Interviewer: A methionine, with its long, flexible side chain, sits beside a phenylalanine on a helix of our target, a bacterial sterol-binding protein. The target's sequence is: MATNPSDFFAAKAEQLQGASGALDGINATYQFNLSGDDGGNWVIQLSDENKEVREGEEEDAQCVISMTAEDFMAMIGGSLNPQMAFMTGKLRVKGDMGLALKLQSVLA

The starting design is a helical minibinder of 86 residues: SEELVRFMEFILSELEKAAAEGRFELAKDVAEQFVDQLKYELAKMQADPGHSKDDERRVKKTLRKAKKVHKVSKKEAKKEAAAANN

Backbone model:
């Protein structure tokens, strides 16, 4: 079980190499900017042909997610719902809100 | 899409609730981001030749209301901050 964002994104990269169909239909680039201890910047780039996770920033990301690393880990662990994270100010979204609605699926 | 518009209307409802409950700092912060997101989504929708006119109308209405909550919540949060310093 991942205990920090770096381990989570590394595991997600491996998972998506084997994931068939689950995230098809999502053609998007997500940028994650995580602050605080264990923070950093990661990109999830999705298409039907290629699903990639990498550290860094992508100027062309359609959906930029900003939150603390602590809140991010709570969100992927299921104790913080993304919609409620937005409503409580813990999750900030820049860009395509429709893509933000798919976060639960993307991060699962 | 209908799902996105319903989500934005839900956010507005929760924002109005937060303001009515006196949680003005939270409402201000969320409304500020939400107004920016609504502007983005409206522009994207208007650029799509196949968009729903009903969805556009609903998003415009949601944007107007979110701006009002933001303005009111910003004023009230400032008043609370000033009162706390006195």
């Amino acid at each position: 079980m991942a205990t920090n964002p770096s381990d989570f994104f590394a595991a997600k990269a491996e998972q998506l190499q084997g994931a068939s169909g689950a995230l098809d239909g999502i053609n998007a680039t997500y940028q994650f900017n995580l602050s605080g201890d264990d923070g950093g910047n990661w990109v999830i780039q999705l298409s039907d042909e290629n699903k990639e996770v990498r550290e860094g920033e992508e100027e062309d990301a359609q959906c930029v997610i900003s939150m603390t690393a602590e809140d991010f880990m709570a969100m992927i662990g299921g104790s913080l719902n993304p919609q409620m994270a937005f409503m409580t100010g813990k999750l900030r979204v820049k860009g395509d809100m429709g893509l933000a609605l798919k976060l639960q699926s993307v991060l699962a | 899409s209908e799902e996105l518009v319903r989500f934005m209307e839900f956010i507005l409802s929760e924002l109005e609730k937060a303001a009515a409950e006196g949680r003005f700092e939270l409402a201000k912060d969320v409304a500020e981001q939400f107004v920016d997101q609504l502007k983005y989504e409206l522009a994207k929708m208007q650029a799509d030749p196949g968009h729903s006119k009903d969805d556009e109308r609903r998003v415009k209405k949601t944007l107007r209301k979110a701006k009002k909550v933001h303005k009111v919540s910003k004023k009230e949060a400032k008043k609370e901050a000033a009162a706390a310093n006195n």

How should we read the comparisons?

Designer: The structures and binding effects may be believable, but all are computed and none is measured. The starting design, our first working design, has no reliable placement on the target.

Interviewer: Take Leu26→Phe, in the binder's second helix, where the leucine has no defined partner. Does binding improve over the working design?

Designer: Yes, predicted binding improves, and this mutant becomes the working design. The binder now settles into place, with its Phe26 against target Met87 and Thr88. The broad ring may supply enough nonpolar contact to favor one arrangement.

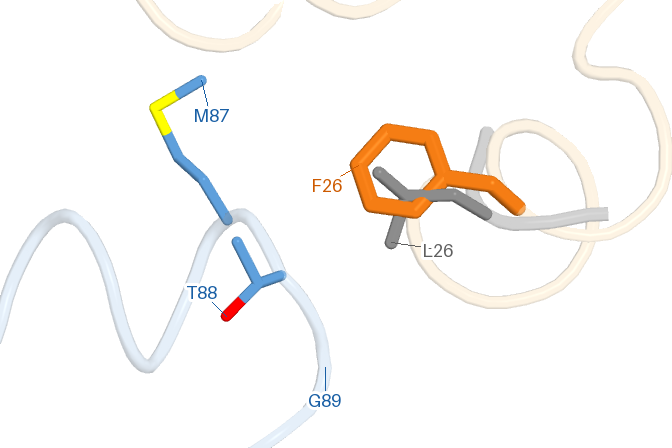
Leu26→Phe near target Met87, Thr88 and Gly89, with the old side chain gray, the new one orange and target residues blue. Here and below, any dashes link polar atoms that lie close in one sampled model; the text counts only contacts that most of the models share.

Interviewer: In the binder's first helix, Ile11 touches target Phe86 and Met87, and Glu14 touches the same methionine. Is it true that Ile11→Leu/Glu14→Met binds more poorly?

Designer: Yes, it is predicted to, so we keep neither mutation. The binder's placement becomes uncertain. Leucine branches differently from isoleucine and may fit that patch less well, but either mutation could be responsible.

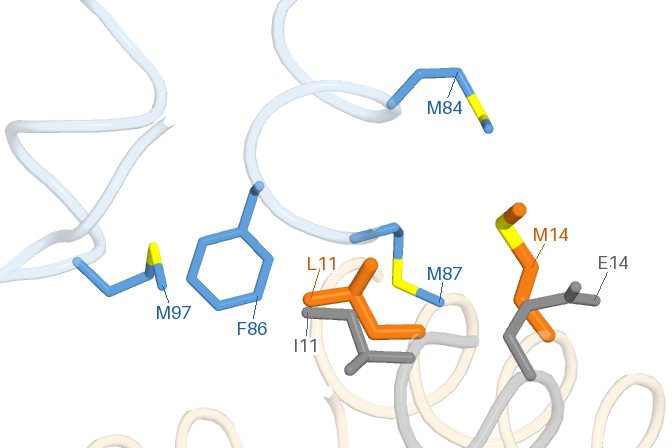
Ile11→Leu/Glu14→Met with target Met84, Phe86, Met87 and Met97.

Interviewer: Binder Phe26 rests on target Met87 and Thr88, while binder Gln37 hydrogen-bonds to the target's Val93 backbone and touches its Met97. Does Phe26→His/Gln37→Phe tighten or loosen binding?

Designer: It loosens it greatly, going by the prediction, and no dependable complex forms. Phenylalanine's side chain cannot make glutamine's hydrogen bond, and histidine offers the methionine a more polar ring. Both could contribute.

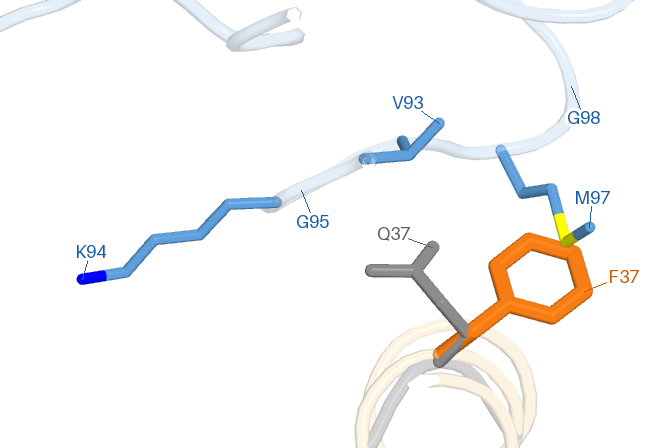
Gln37→Phe, overlaid on the earlier design's pose, near target Val93, Gly95 and Met97.

Interviewer: Where does Phe7→Met/Phe10→Tyr stand against the working design? Binder Phe7 lies against target Gln83, Met97 and Leu101, while binder Phe10 has no consistent partner.

Designer: Far behind in predicted binding, with no clear docking position. I suspect the loss of the rigid ring at position 7, which spans several target side chains, though the tyrosine's effect isn't separated out.

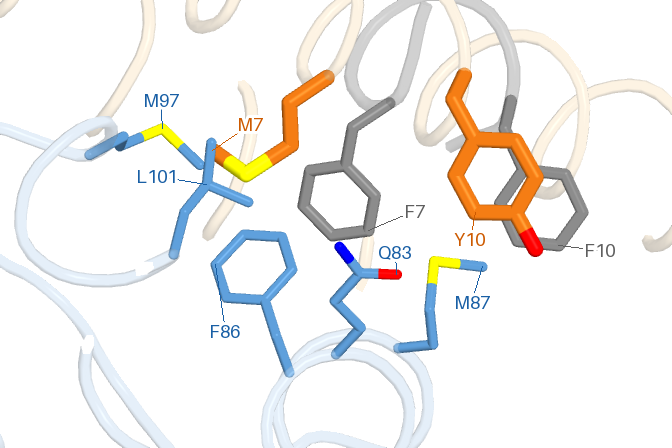
Phe7→Met/Phe10→Tyr with target Gln83, Met87, Met97 and Leu101.

Interviewer: Is the binder improved by Phe7→Asn/Phe26→Tyr? That changes the same ring, plus the one on target Met87 and Thr88.

Designer: It appears not; computed binding worsens sharply, and the binder loses its defined position. Small, polar asparagine seems a poor match for target Met97 and Leu101, although tyrosine's added hydroxyl may also cost something.

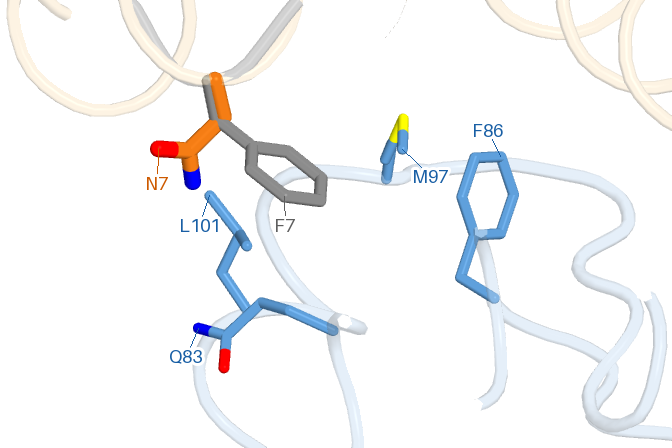
Phe7→Asn, overlaid on the earlier design's pose, near target Gln83, Phe86, Met97 and Leu101.

Interviewer: Does binding survive Phe7→Asn/Phe26→Trp intact, with those same contacts in play?

Designer: No, it is predicted to weaken severely, again without a settled complex. Asparagine at binder position 7 is the common suspect, but it never appears alone, so we cannot judge tyrosine or tryptophan at 26 independently.

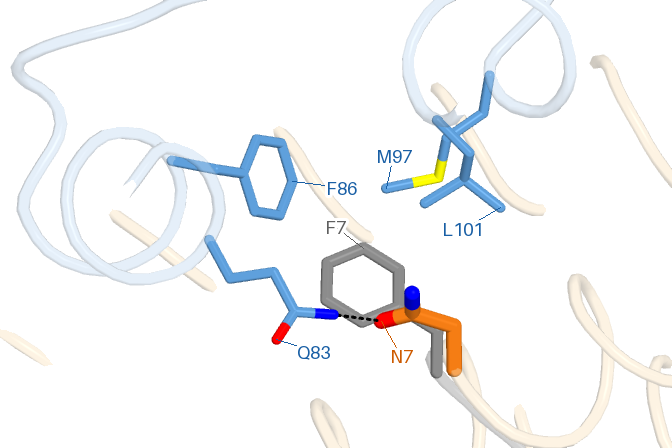
Phe7→Asn with target Gln83, Phe86, Met97 and Leu101.

Interviewer: Binder Tyr40 covers the target's Gly95 and Asp96, and binder Lys44 forms a salt bridge with that aspartate. Does Tyr40→Gln/Lys44→Gln improve on the working design?

Designer: No, modelled binding declines steeply, and the placement is no longer trustworthy. Glutamine offers neither a flat ring to lay over the loop nor a positive charge for the aspartate. Either loss might matter.

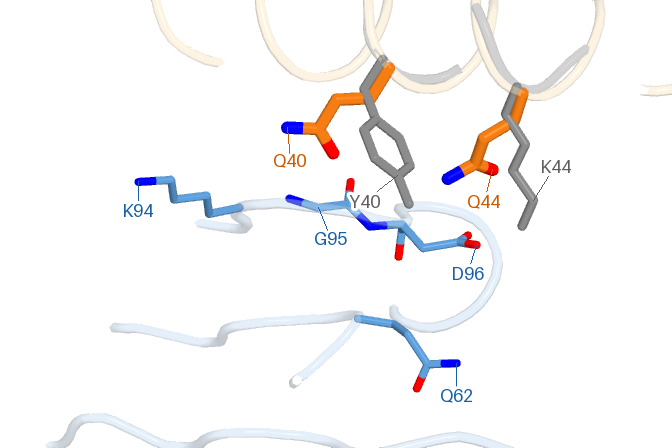
Tyr40→Gln/Lys44→Gln, overlaid on the earlier design's pose, near target Gln62, Lys94, Gly95 and Asp96.

Interviewer: Binder Gln37 bonds to the target's Val93 backbone. Binder Glu41 bonds to the target's Met97 backbone, close to its Asp96. Would a colleague be justified in expecting poorer binding from Gln37→Asn/Glu41→Asn?

Designer: No, it is predicted to bind far more strongly, and both mutations enter the working design. Asn37 hydrogen-bonds to the backbone of target Val93 and Gly95. Asn41 keeps the bond to target Met97 and adds one to Asp96. Elsewhere, binder Met8 and Phe34 now meet target Met97, and binder Gln33 leans on target Val93.

Removing a negative charge beside the aspartate probably relieves repulsion, and the shorter side chains may let the helices sit closer. The credit belongs to the pair.

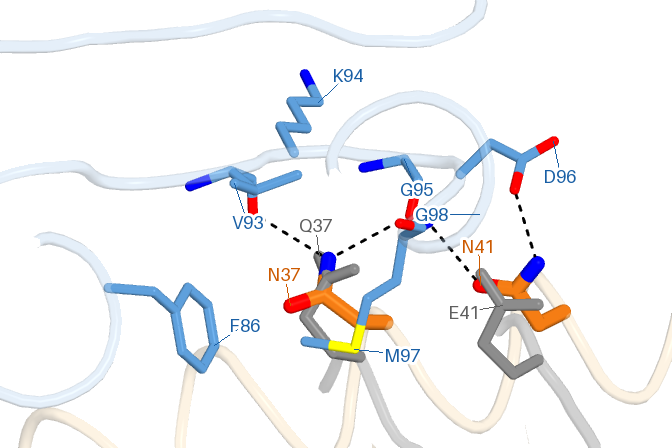
Gln37→Asn/Glu41→Asn with target Val93, Gly95, Asp96 and Met97.

Interviewer: Binder Glu3 grazes target Leu101, and binder Leu4 sits against target Met97, Gly98 and Leu101. Is binding tighter or looser with Glu3→Gln/Leu4→Ala?

Designer: Much looser, as modelled. Gln3 still grazes target Leu101, but Ala4 loses target Met97 and only brushes the other two. Binder Val30 and Asn41 gain contacts, while binder Gln33, Phe34 and Asn37 lose some. Alanine probably leaves a hydrophobic gap, though the glutamine may contribute too.

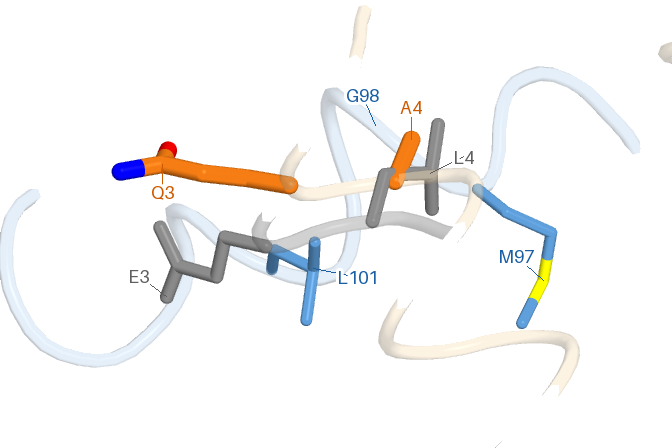
Glu3→Gln/Leu4→Ala with target Met97, Gly98 and Leu101.

Interviewer: Where does Glu14→Trp stand, given that the glutamate lies against target Met87?

Designer: About level with the working design in predicted binding, so the glutamate stays. Tryptophan also touches that methionine, and binder Phe10 gains contact with it while binder Ile11 loses contact. The extra bulk seems merely to redistribute the packing.

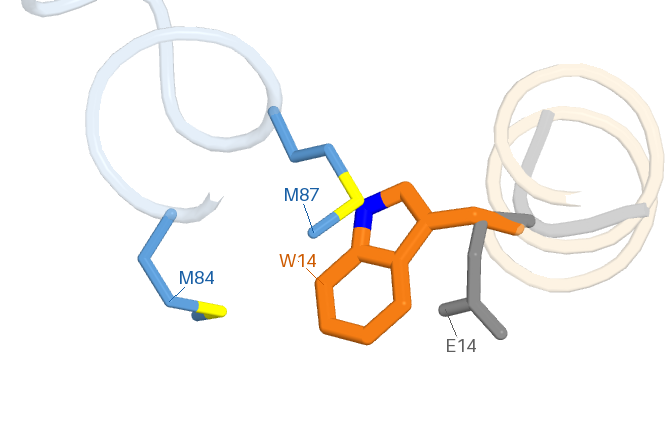
Glu14→Trp with target Met84 and Met87.

Interviewer: Is the binder improved by Tyr40→His, swapping the ring over target Gly95 and Asp96?

Designer: Apparently not; predicted binding worsens. Histidine touches the same residues, so the contacts alone don't explain it. Perhaps its smaller ring covers the loop less fully.

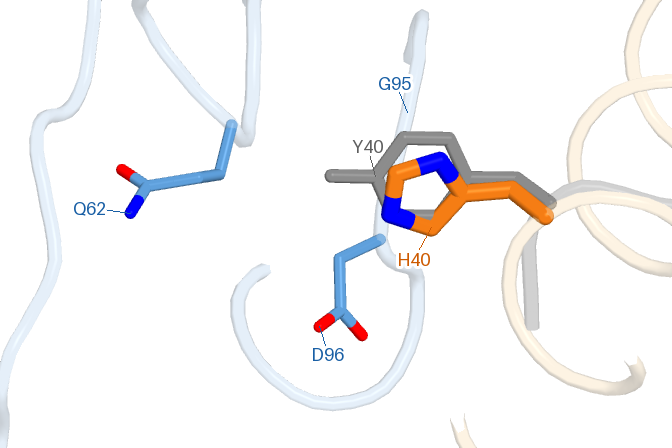
Tyr40→His with target Gln62, Gly95 and Asp96.

Interviewer: Binder Gln33 touches target Phe86, Arg92 and Val93, bonding to the valine's backbone, and binder Asn41 bonds to target Asp96 and Met97. Does binding survive Gln33→Lys/Asn41→Arg?

Designer: No, it weakens drastically in the prediction, leaving no credible arrangement. Lysine may be repelled by target Arg92. Arginine could in principle pair with target Asp96, but may be too long for the space asparagine fills.

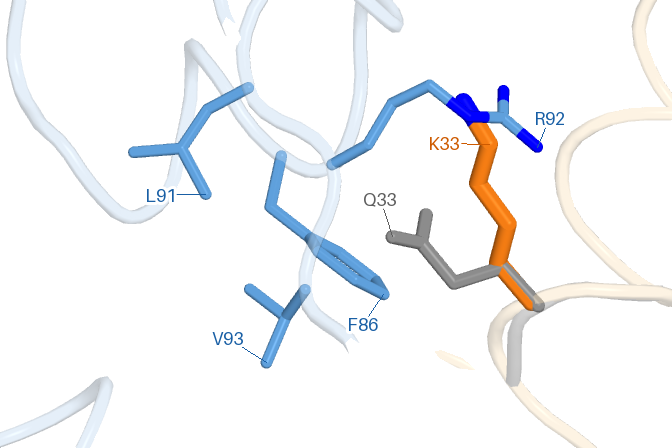
Gln33→Lys, overlaid on the earlier design's pose, near target Phe86, Arg92 and Val93.

Interviewer: Binder Glu3 and Phe10 only skim target Leu101 and Met87, respectively. Does Glu3→Met/Phe10→Lys bind better than the working design?

Designer: No, computed binding falls a long way. Met3 finds no lasting partner, and Lys10 still skims the methionine. Farther off, binder Asn41 loses target Asp96, and binder Gln33 loses its packing against target Val93. The local contacts explain little; the mutations may shift how the helices sit.

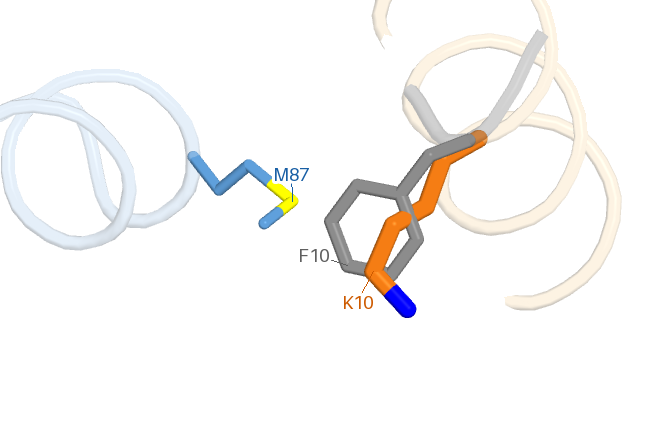
Phe10→Lys with target Met87.

Interviewer: Phe26→Leu restores the original residue where the ring meets target Met87 and Thr88. Is it true that this mutant binds more poorly?

Designer: No, it is predicted to bind more strongly, and it becomes the working design. Leu26 keeps only target Thr88, but binder Leu15 reaches target Met87, binder Glu3 settles against target Leu101, and binder Asp29 forms a salt bridge with target Arg92. The preference apparently depends on context: the ring helps the starting design, but with both asparagines present, a smaller side chain may allow better seating.

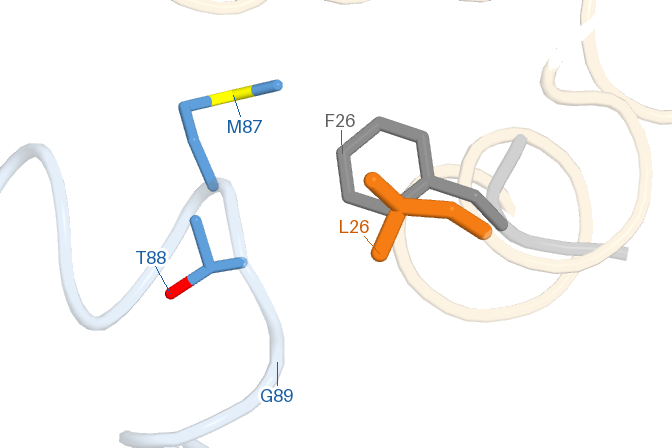
Phe26→Leu with target Met87, Thr88 and Gly89.

Interviewer: Glu14→Gln removes the charge from a side chain touching target Met87. Does binding tighten or loosen?

Designer: Seemingly neither, by the prediction, and we keep glutamate. Glutamine makes the same contact, which suggests that the charge matters little there.

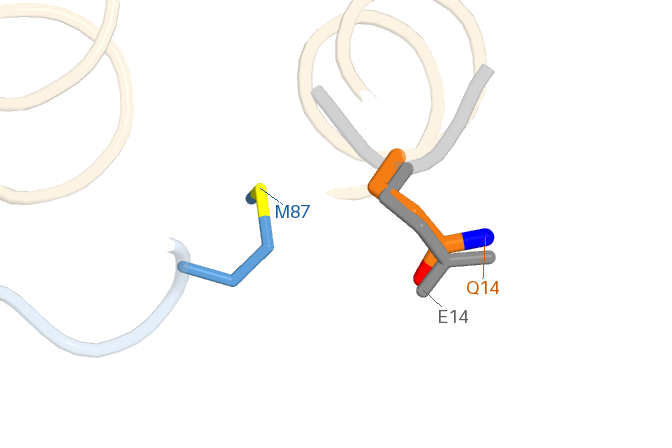
Glu14→Gln with target Met87.

Interviewer: Binder Asn37 bonds to the backbone of target Val93 and Gly95 and touches Met97. Where does Asn37→Arg leave us?

Designer: Far behind the working design in modelled binding, with no convincing placement. Arginine is probably too long to make those bonds without pushing the helix away from the target.

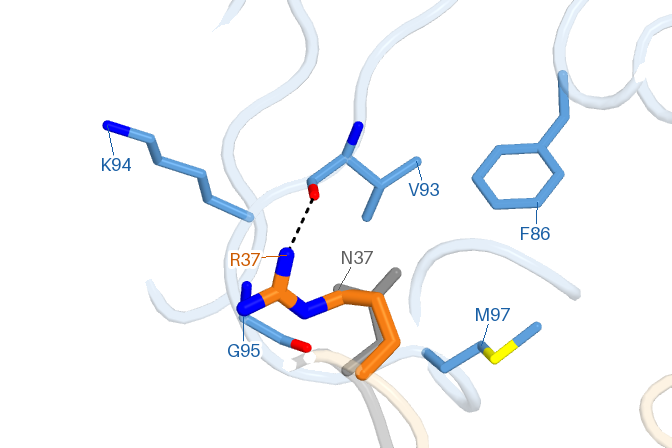
Asn37→Arg with target Val93, Lys94, Gly95 and Met97.

Interviewer: Is the binder improved by Ile11→Lys, where isoleucine contacts target Phe86 and Met87?

Designer: It appears not; predicted binding is much worse. Lysine still touches target Phe86 and bonds to its backbone, but loses Met87. Binder Asn41 gains contacts, while binder Phe7 and Val30 lose some and Asp29 loses its salt bridge. New hydrogen bonds probably cannot repay the cost of putting a charge in a hydrophobic patch.

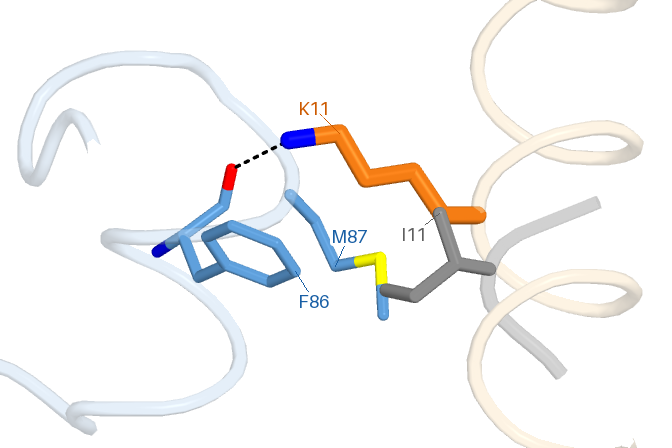
Ile11→Lys with target Phe86 and Met87.

Interviewer: Neither Ala18 in the binder's first helix nor Glu76 in its third has a regular target partner. Does binding survive Ala18→Leu/Glu76→Leu?

Designer: Yes, and it is predicted to improve, so both join the working design. Leu18 reaches target Met87, while binder Leu15 gives up that contact. Leu76 stays off the interface. Better cover for the methionine is the likelier explanation, though an indirect effect from position 76 remains possible.

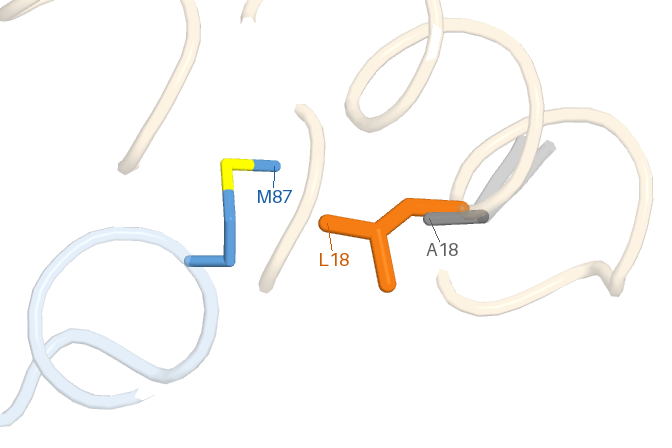
Ala18→Leu with target Met87.

Interviewer: In this background, binder Glu14 still touches target Met87. Does Glu14→Gln now improve binding?

Designer: No, predicted binding is on a par, and glutamate stays. Glutamine preserves the contact, again suggesting that it depends little on charge.

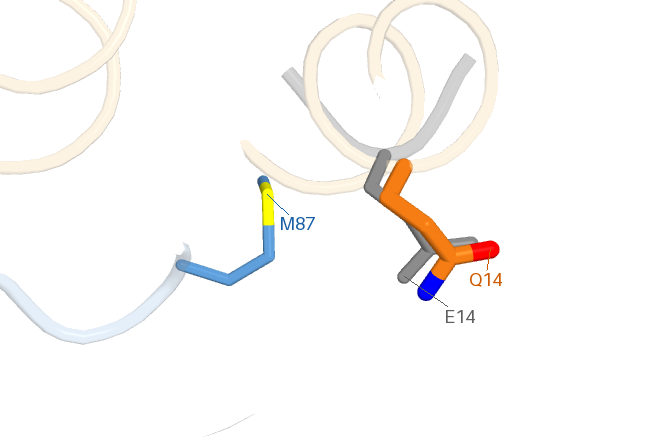
Glu14→Gln beside target Met87.

Interviewer: Which design is best overall?

Designer: The one carrying Ala18→Leu/Gln37→Asn/Glu41→Asn/Glu76→Leu, with position 26 back at leucine. It has a confidently modelled interface and is predicted to bind far better than the start. Its sequence is: SEELVRFMEFILSELEKLAAEGRFELAKDVAEQFVDNLKYNLAKMQADPGHSKDDERRVKKTLRKAKKVHKVSKKLAKKEAAAANN

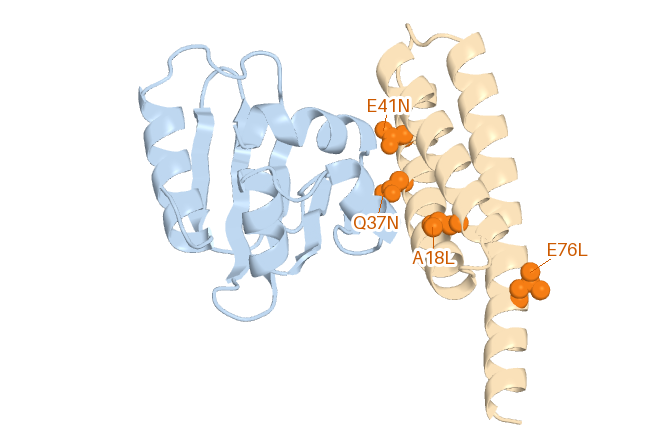
The whole final complex, with the target pale blue, the binder pale orange and side chains that differ from the start as orange spheres.

Interviewer: So what does this target want from a binder?

Designer: The predictions favor hydrophobic cover for two patches. Around target Met97 and Leu101, that means leucine at binder position 4 and phenylalanine at 7, supported by binder Met8 and Phe34, although the evidence for 4 and 7 comes from paired mutations. Around target Phe86, Met87 and Thr88, it means binder Ile11, Leu18, Leu26 and Val30, with the best size at 26 depending on the rest of the interface. Binder position 14 is tolerant, accepting glutamate, glutamine or tryptophan.

Along the target's strand and loop from Val93 to Asp96, they favor neutral amides that can hydrogen-bond to exposed backbone: glutamine at binder position 33, and the shorter asparagine at 37 and 41. Binder Tyr40 covers the loop, and binder Lys44 complements the aspartate's charge.

The predictions argue against bulky side chains at binder position 37, a negative charge beside target Asp96, lysine at binder position 11, and smaller replacements at 4, 7 or 40.